User: How does a nanobody grip a surface that is greasy on one side and polar on the other, where helices offer mostly carbon-rich side chains and a neighbouring strand offers backbone groups plus a positive charge? The target is a putative quinol monooxygenase from Microbacteriaceae, possibly one domain of it. The sequences are numbered straight along each chain, not by an antibody scheme.
Target: MPTEIITLTVQPGRRAEFLQKVAETGPAYLAQPGVQSARFFTQIDDDDSVLGVIDWASKADLEAAVASPAGQSFLGAIGPLLAGAPAMRLGEAVPA
Starting nanobody: DVQLVESGGGLVQPGGSLRLSCAYSGSITNFDTVDWYRQAPGKERELVAGIKRDKITGADSTNYADSVKGRFTISRDSAKNTVYLQMNSLKPEDTAVYYCNAIYYDDYVFESYWGQGTQVTVSS

Modelled complex:
């Protein structure tokens, strides 16, 4: 069950607006098949950064959700607020 | 450590009623939005009903898919950390796995969680 770890650099002064866009447009994207949970955080000691953690049922589900109309609408809504390309890594949880 | 557990599904005849529960526990109990979705075999997951807390007034507002308006009612019992979906006048078309989704957000975080789902089957 892959976990997507994301670092997003937001345009200076627009982080609150970015989180609002996540609240407005994110639910439809995060309702796509295979999303198990999603958490976004303001980064401590970096006022321009947001951290994201999304648990997916499979990598294929992630790819399909991004390609979906809801995924494209979400990315289109947040894209103008970003200062650059998101840094994304996909990993598997290590058992406790 | 957040958990959402759906319950109350089952087999029912057309015209019957069921009440689904979405019980939430863990580090978050003051969710801003709790939605019910459903997914029938071979179909996409669709929003059924939602309940949203106004952050300023604290008042809840509700919304429904057109296909369930007048038949389904969503409600929240904050003291029990539970959201209910009362489903009346059930039709075969309501057959699906029903999932709850809960969202919390503030100035620092946005968090979205899903339950495991509960099966509702409407058949004679």
């Amino acid at each position: 069950m892959p976990t997507e770890i994301i670092t997003l650099t937001v345009q200076p002064g627009r982080r609150a607006e970015f989180l609002q866009k996540v609240a407005e447009t994110g639910p439809a994207y995060l309702a796509q098949p295979g999303v198990q949970s999603a958490r976004f955080f303001t980064q401590i000691d970096d006022d321009d950064s947001v951290l994201g953690v999304i648990d997916w049922a499979s990598k294929a589900d992630l790819e399909a959700a991004v390609a979906s109309p809801a995924g494209q609408s979400f990315l289109g809504a947040i894209g103008p607020l970003l200062a650059g390309a998101p840094a994304m890594r996909l990993g598997e949880a290590v058992p406790a | 450590d957040v958990q959402l557990v759906e319950s109350g599904g089952g087999l029912v005849q057309p015209g019957g009623s069921l009440r689904l529960s979405c019980a939430y526990s863990g580090s978050i109990t003051n969710f801003d939005t709790v939605d019910w979705y459903r997914q029938a075999p071979g179909k996409e997951r669709e929003l059924v009903a939602g309940i949203k807390r106004d952050k300023i007034t604290g008042a809840d507002s509700t919304n429904y898919a057109d296909s369930v308006k007048g038949r389904f009612t969503i409600s929240r019992d904050s003291a029990k950390n539970t959201v209910y979906l009362q489903m009346n006048s059930l039709k075969p078309e309501d057959t699906a796995v029903y999932y709850c989704n809960a969202i919390y957000y503030d100035d620092y975080v946005f968090e979205s969680y899903w339950g495991q789902g509960t099966q509702v089957t409407v058949s004679s």

Model: The target's helices contribute L19, V22, A23, P27, L30 and A31, and its strand runs from Q36 to T42, with R39 as the charged residue. The binder answers mainly with CDR3. Its F110 sits among V22, A23, L30 and F40, while Y108, F110, S112 and W114 pair backbone to backbone with the strand. E111 forms a salt bridge with R39. Nothing here comes from the lab: the structures are computed, and each effect is called from a structure prediction model's interface score. This starting nanobody is the first baseline.

User: Begin with Y105 in CDR3, which packs on the target's A23. What does Y105→V do?

Model: The design is inferior by the score, so the baseline stays. Tyrosine lays a large aromatic ring against the small A23. Valine is greasy too, but much smaller, and the model does not place it confidently. Lost contact area may be the reason, though one small contact is thin evidence.

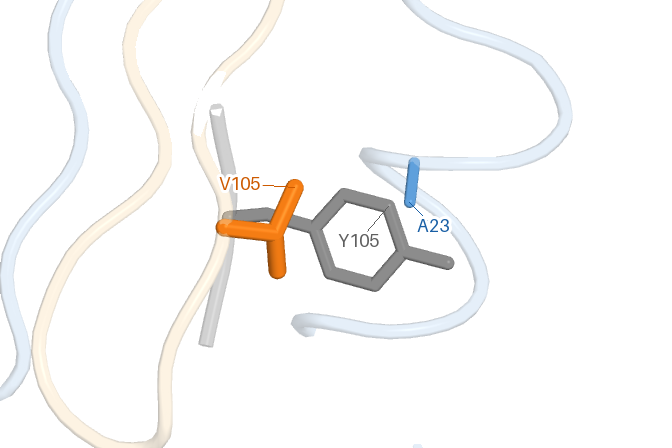
Y105→V in the binder, with the old side chain in gray, the new one in orange and the target's A23 in blue. In every panel, a dashed line is a polar contact in that particular model; the description keeps to bonds found in a majority of the models.

User: Next, two neighbours in CDR3 change together: E111→D and S112→I. E111 reaches the target's R39, and S112 pairs through its backbone with A38.

Model: This pair is disfavored by the calculation, and the baseline is kept. Aspartate keeps the negative charge but is one carbon shorter, which may suit R39 less well. Neither new residue has a confident position, so the model can't show which contacts survive, and the two mutations can't be judged separately.

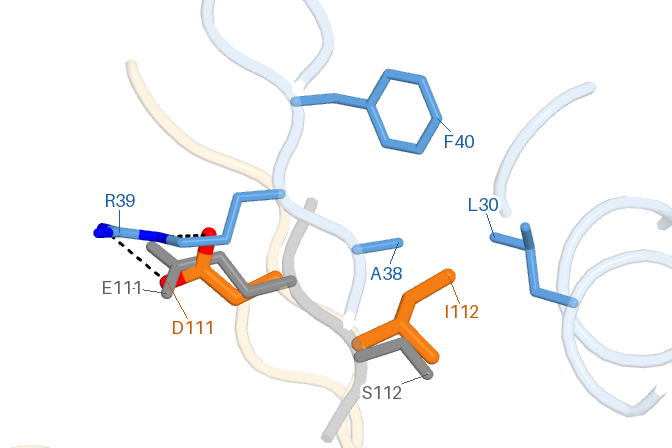
E111→D and S112→I in the binder, beside target residues L30, A38, R39 and F40.

User: What about Y108→R together with S112→T? Y108 holds the target's T42 through backbone hydrogen bonds.

Model: The design is less likely to bind, by the model, and the baseline does not move. Arginine brings a positive charge to a spot where tyrosine was neutral, and threonine adds only a little bulk to serine. Both are placed without confidence, so the contacts don't explain the loss or say which mutation matters more.

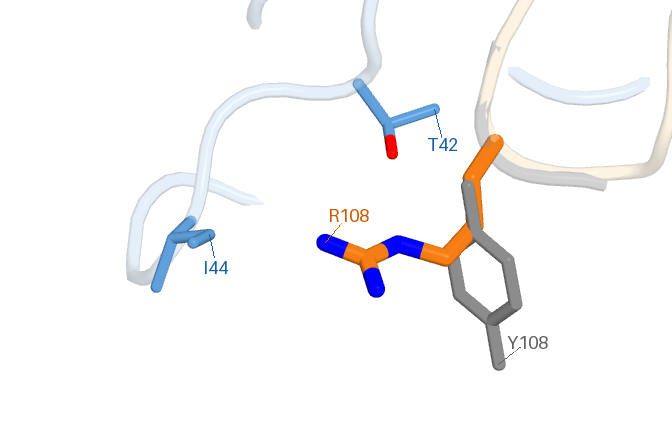
Y108→R in the binder, beside target residues T42 and I44.

User: Now I56→T in CDR2, with S112→L in CDR3. I56 has no steady contact with the target.

Model: Predicted affinity is far higher, and this design becomes the baseline. T56 still makes no steady contact. L112 keeps the backbone pairing with A38 and also packs on the target's L30, which S112 did not. Greasy against greasy is a likely source of the gain, but I56→T came along, so the credit isn't proven.

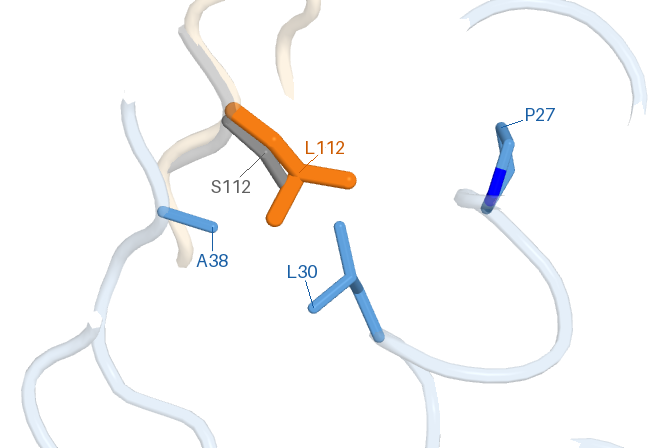
S112→L in the binder, beside target residues P27, L30 and A38.

User: From that baseline, take D107→E and E111→A. E111 still packs on R39, though its salt bridge no longer appears in the model.

Model: The two together are predicted to stabilize the complex, and both carry forward. E107 keeps the negative charge of D107 and the same marginal contact with the target's L19 and T42. A111 makes only slight contact with A38 and R39, so the design improves while giving up packing on R39. The contacts don't explain that, and neither mutation is tested alone.

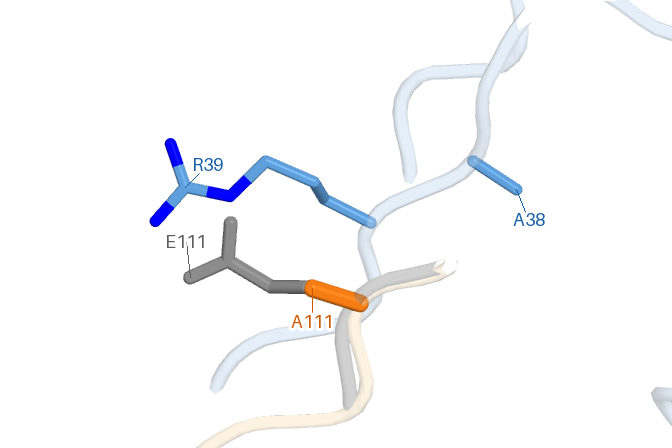
E111→A in the binder, beside target residues A38 and R39.

User: Back to position 105, now with the small, polar serine: Y105→S.

Model: It is superior by the score, and S105 joins the baseline. The tyrosine packed on the target's A23, whereas the serine only grazes it. The ring's contact seems dispensable here. Valine, also small, scored worse in the original background, so size alone is not the answer; serine's polarity may suit a position with so little to pack against.

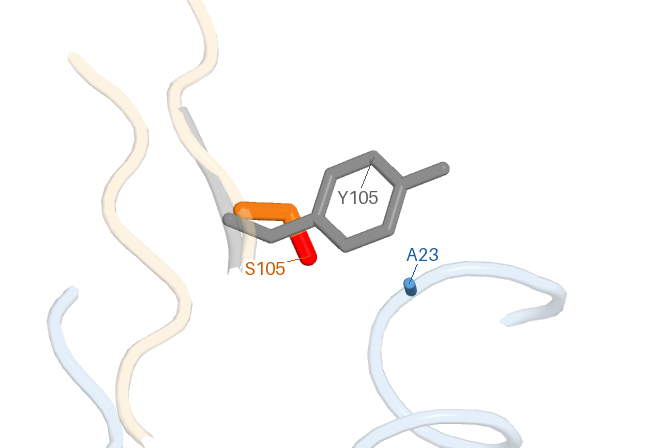
Y105→S in the binder, beside the target's A23.

User: Then A111→L and L112→S, which move the leucine one position back along the loop.

Model: The swap is strongly disfavored by the calculation, and the baseline stands. L111 does gain packing on the target's R39 and F41, and the binder's V109 now packs on F41 as well. S112 keeps its backbone pairing with A38 but loses the packing on L30. That lost greasy contact probably hurts, and the new ones evidently don't make up for it, although the two mutations aren't separated.

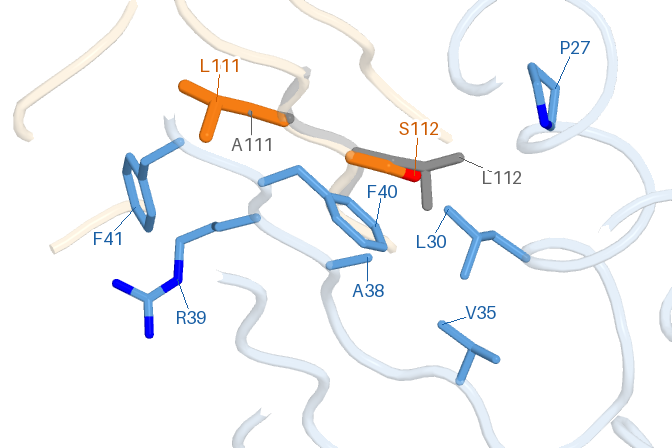
L112→S and A111→L in the binder, beside target residues P27, L30, V35, A38, R39, F40 and F41.

User: I103 in CDR3 packs on the target's P27. Does its isomer serve as well, in I103→L?

Model: No, this single mutation is predicted to destabilize the complex, and I103 remains in the baseline. L103 has the same number of carbons and the same greasy character, but it only skims P27. The likely lesson is that shape matters here as well as greasiness.

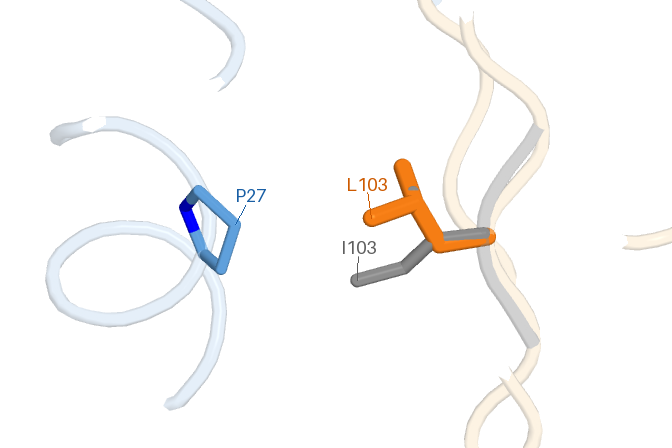
I103→L in the binder, beside the target's P27.

User: F110 is the central greasy residue of CDR3. In the current baseline it packs on the target's V22, A23, P27, L30 and F40, and pairs backbone to backbone with F40. Consider F110→P.

Model: The design is much less likely to bind, by the model, so F110 stays in the baseline. Proline replaces a large aromatic ring with a small, rigid one, and the model finds no confident place for it. Too little greasy surface to cover the five residues F110 touches is a reasonable inference.

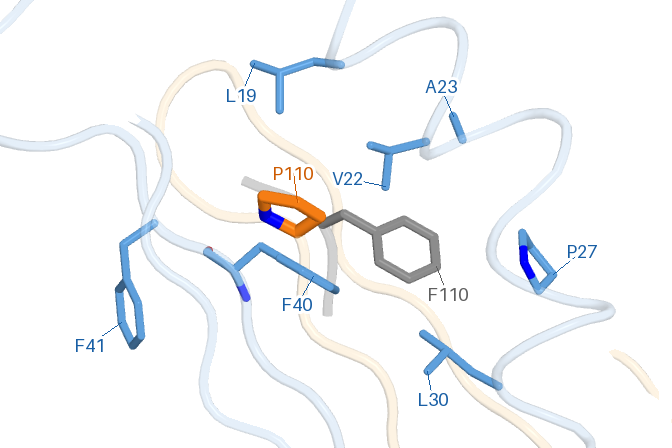
F110→P in the binder, beside target residues L19, V22, A23, P27, L30, F40 and F41.

User: Now S105→Y with L112→F, which puts aromatic rings at both positions.

Model: Predicted affinity is far lower, and the baseline is unchanged. On paper the contacts look richer: Y105 packs on the target's A23, F112 packs on P27 and L30 while keeping the A38 pairing, and the binder's V109 packs on F41. However, the binder's framework residue W114 loses its packing on Q36. Two bulky rings may be more than this edge accommodates, but the pair doesn't show which one does the harm.

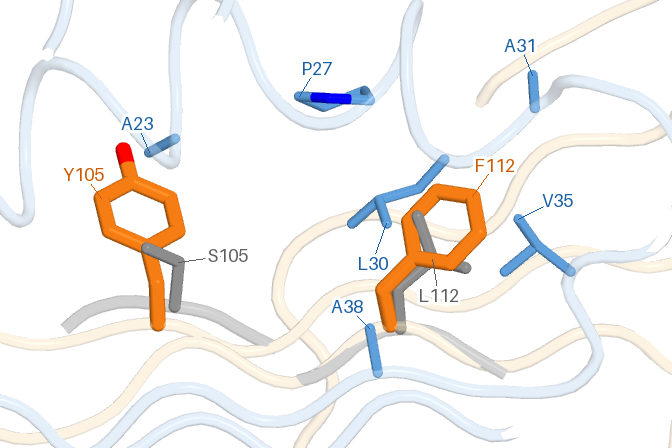
L112→F and S105→Y in the binder, beside target residues A23, P27, L30, A31, V35 and A38.

User: Does a branched greasy residue do the job of the ring, in F110→I?

Model: It is far inferior by the score, and the baseline keeps phenylalanine. I110 still pairs with the target's F40 through the backbone, but its side chain packs on L19 and V22 only, giving up A23, P27, L30 and F40. V109 picks up F41, which doesn't compensate. As the mutation stands alone, the drop belongs to it, and the smaller, non-aromatic side chain is the probable cause.

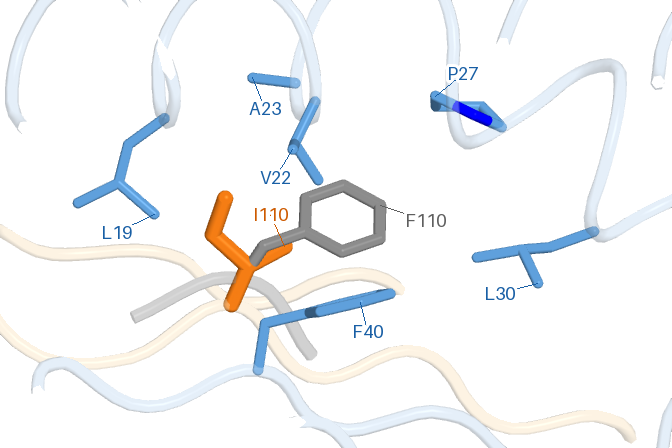
F110→I in the binder, beside target residues L19, V22, A23, P27, L30 and F40.

User: Next comes Y108→I with F110→D, one greasy residue and one charged.

Model: Together they are predicted to destabilize the complex severely, and neither is kept. D110 would set a negative charge among greasy target residues, a poor match that probably contributes. Neither new residue is confidently placed, and the share due to I108 is unknown.

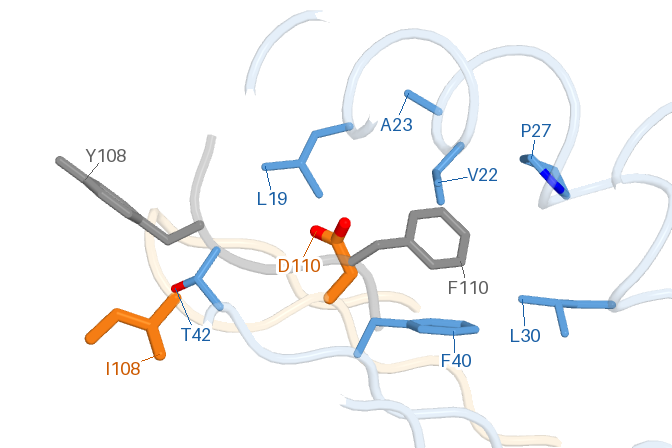
F110→D and Y108→I in the binder, beside target residues L19, V22, A23, P27, L30, F40 and T42.

User: What of F110→A with Y113→N? Y113, late in CDR3, packs on the target's S37 and R39.

Model: This design is heavily disfavored by the calculation, leaving the baseline as it was. Alanine is greasy but tiny, and asparagine has no ring to lay against S37 and R39. Both positions lose size, and neither new side chain has a dependable pose, so the blame can't be divided.

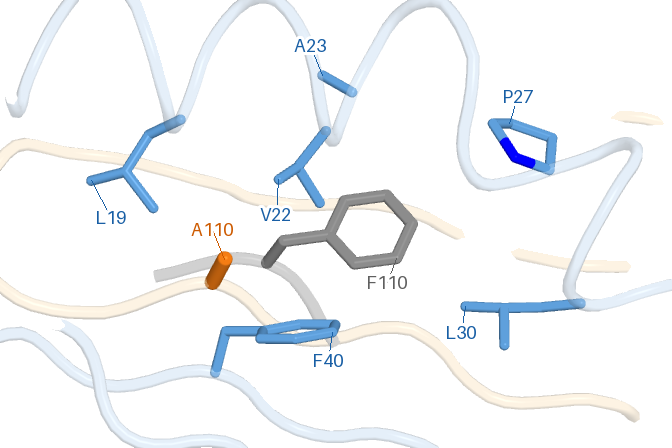
F110→A in the binder, beside target residues L19, V22, A23, P27, L30 and F40.

User: And threonine at both positions, F110→T and Y113→T?

Model: The model makes it far less likely to bind, and the baseline holds. Threonine is small and partly polar, so it likely covers the greasy pocket around F110 poorly. The model is unsure where either threonine sits, and again the mutations come as a pair.

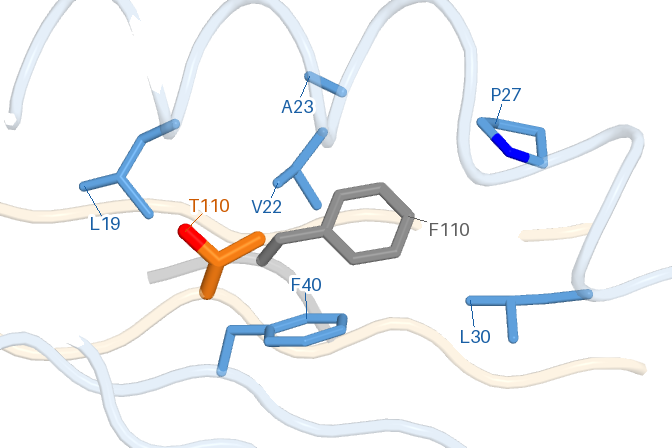
F110→T in the binder, beside target residues L19, V22, A23, P27, L30 and F40.

User: Y108→R returns, this time with F110→I.

Model: Predicted affinity falls a long way, so the baseline is retained. R108 keeps its backbone pairing with the target's T42 but not the additional backbone hydrogen bond. I110 again packs on L19 and V22 alone, and W114 loses Q36. New packing by V109 on F41 and by A111 on R39 doesn't rescue the design. F110→I is already very harmful by itself, so what R108 adds is unclear.

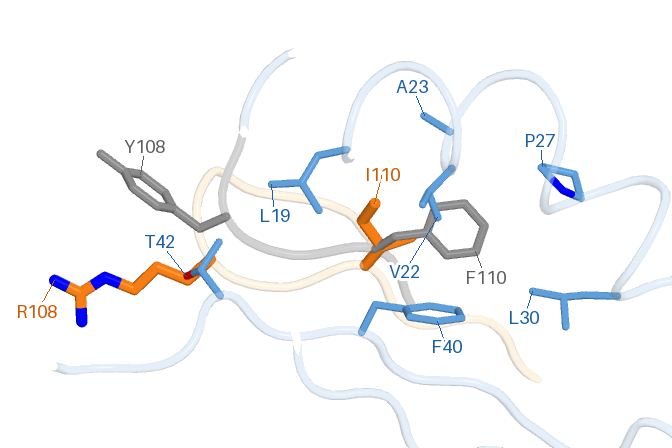
F110→I and Y108→R in the binder, beside target residues L19, V22, A23, P27, L30, F40 and T42.

User: Consider F110→L with Y113→H, a large greasy residue and a smaller ring.

Model: By the score it is far inferior, and the baseline remains. Leucine is greasy but lacks the flat aromatic ring, which may be what the site misses. Neither residue settles into a confident pose, and histidine's part can't be separated.

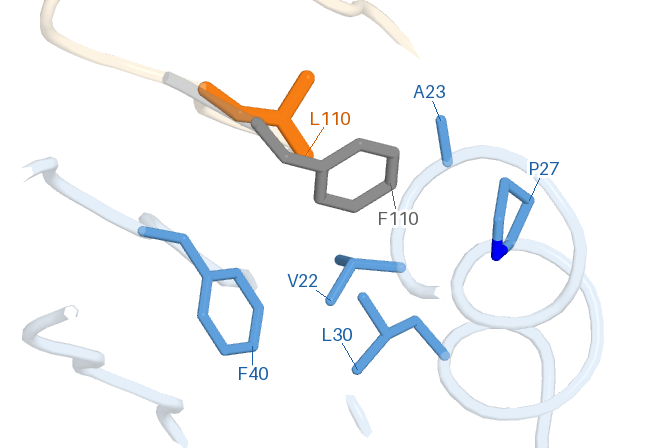
F110→L in the binder, beside target residues V22, A23, P27, L30 and F40.

User: Which design is the best overall, then?

Model: The one that gained Y105→S, on top of I56→T, S112→L, D107→E and E111→A. It is far superior to the starting nanobody by the score, and its interface is modelled with confidence.
Best design: DVQLVESGGGLVQPGGSLRLSCAYSGSITNFDTVDWYRQAPGKERELVAGIKRDKTTGADSTNYADSVKGRFTISRDSAKNTVYLQMNSLKPEDTAVYYCNAIYSDEYVFALYWGQGTQVTVSS

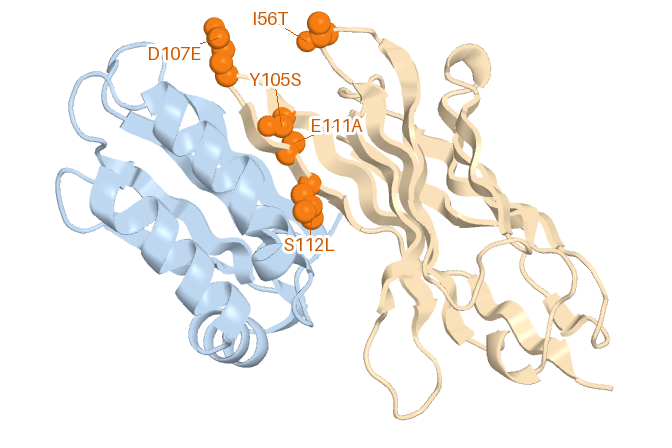
The whole final complex, with the target in pale blue, the binder in pale orange, and the side chains that differ from the start as orange spheres.

User: What does this target want from a binder?

Model: The predictions favor a large aromatic residue at 110, set among the target's V22, A23, P27, L30 and F40. Isoleucine and proline each fail there alone, and alanine, leucine, threonine and aspartate fail in pairs. At 103 they favor isoleucine over leucine against P27.

At 112, leucine looks best, greasy enough to meet L30 while its backbone pairs with A38. Serine, isoleucine, threonine and phenylalanine all appear in weaker designs, but always alongside another mutation, so this is well supported rather than proven. At 111, a small alanine is acceptable, and neither the salt bridge to R39 nor extra bulk is clearly needed. At 105, serine is preferred to tyrosine, and valine does poorly in the original background.

Keep Y108 and Y113, whose replacements appear only in losing pairs, so their own worth is uncertain. Keep W114 too: it is never mutated, but it packs on A31, V35 and Q36, and its side chain hydrogen-bonds to the backbone of L30. Above all, avoid shrinking or charging position 110, and don't count contacts as proof: several designs gain packing and are still predicted to bind worse.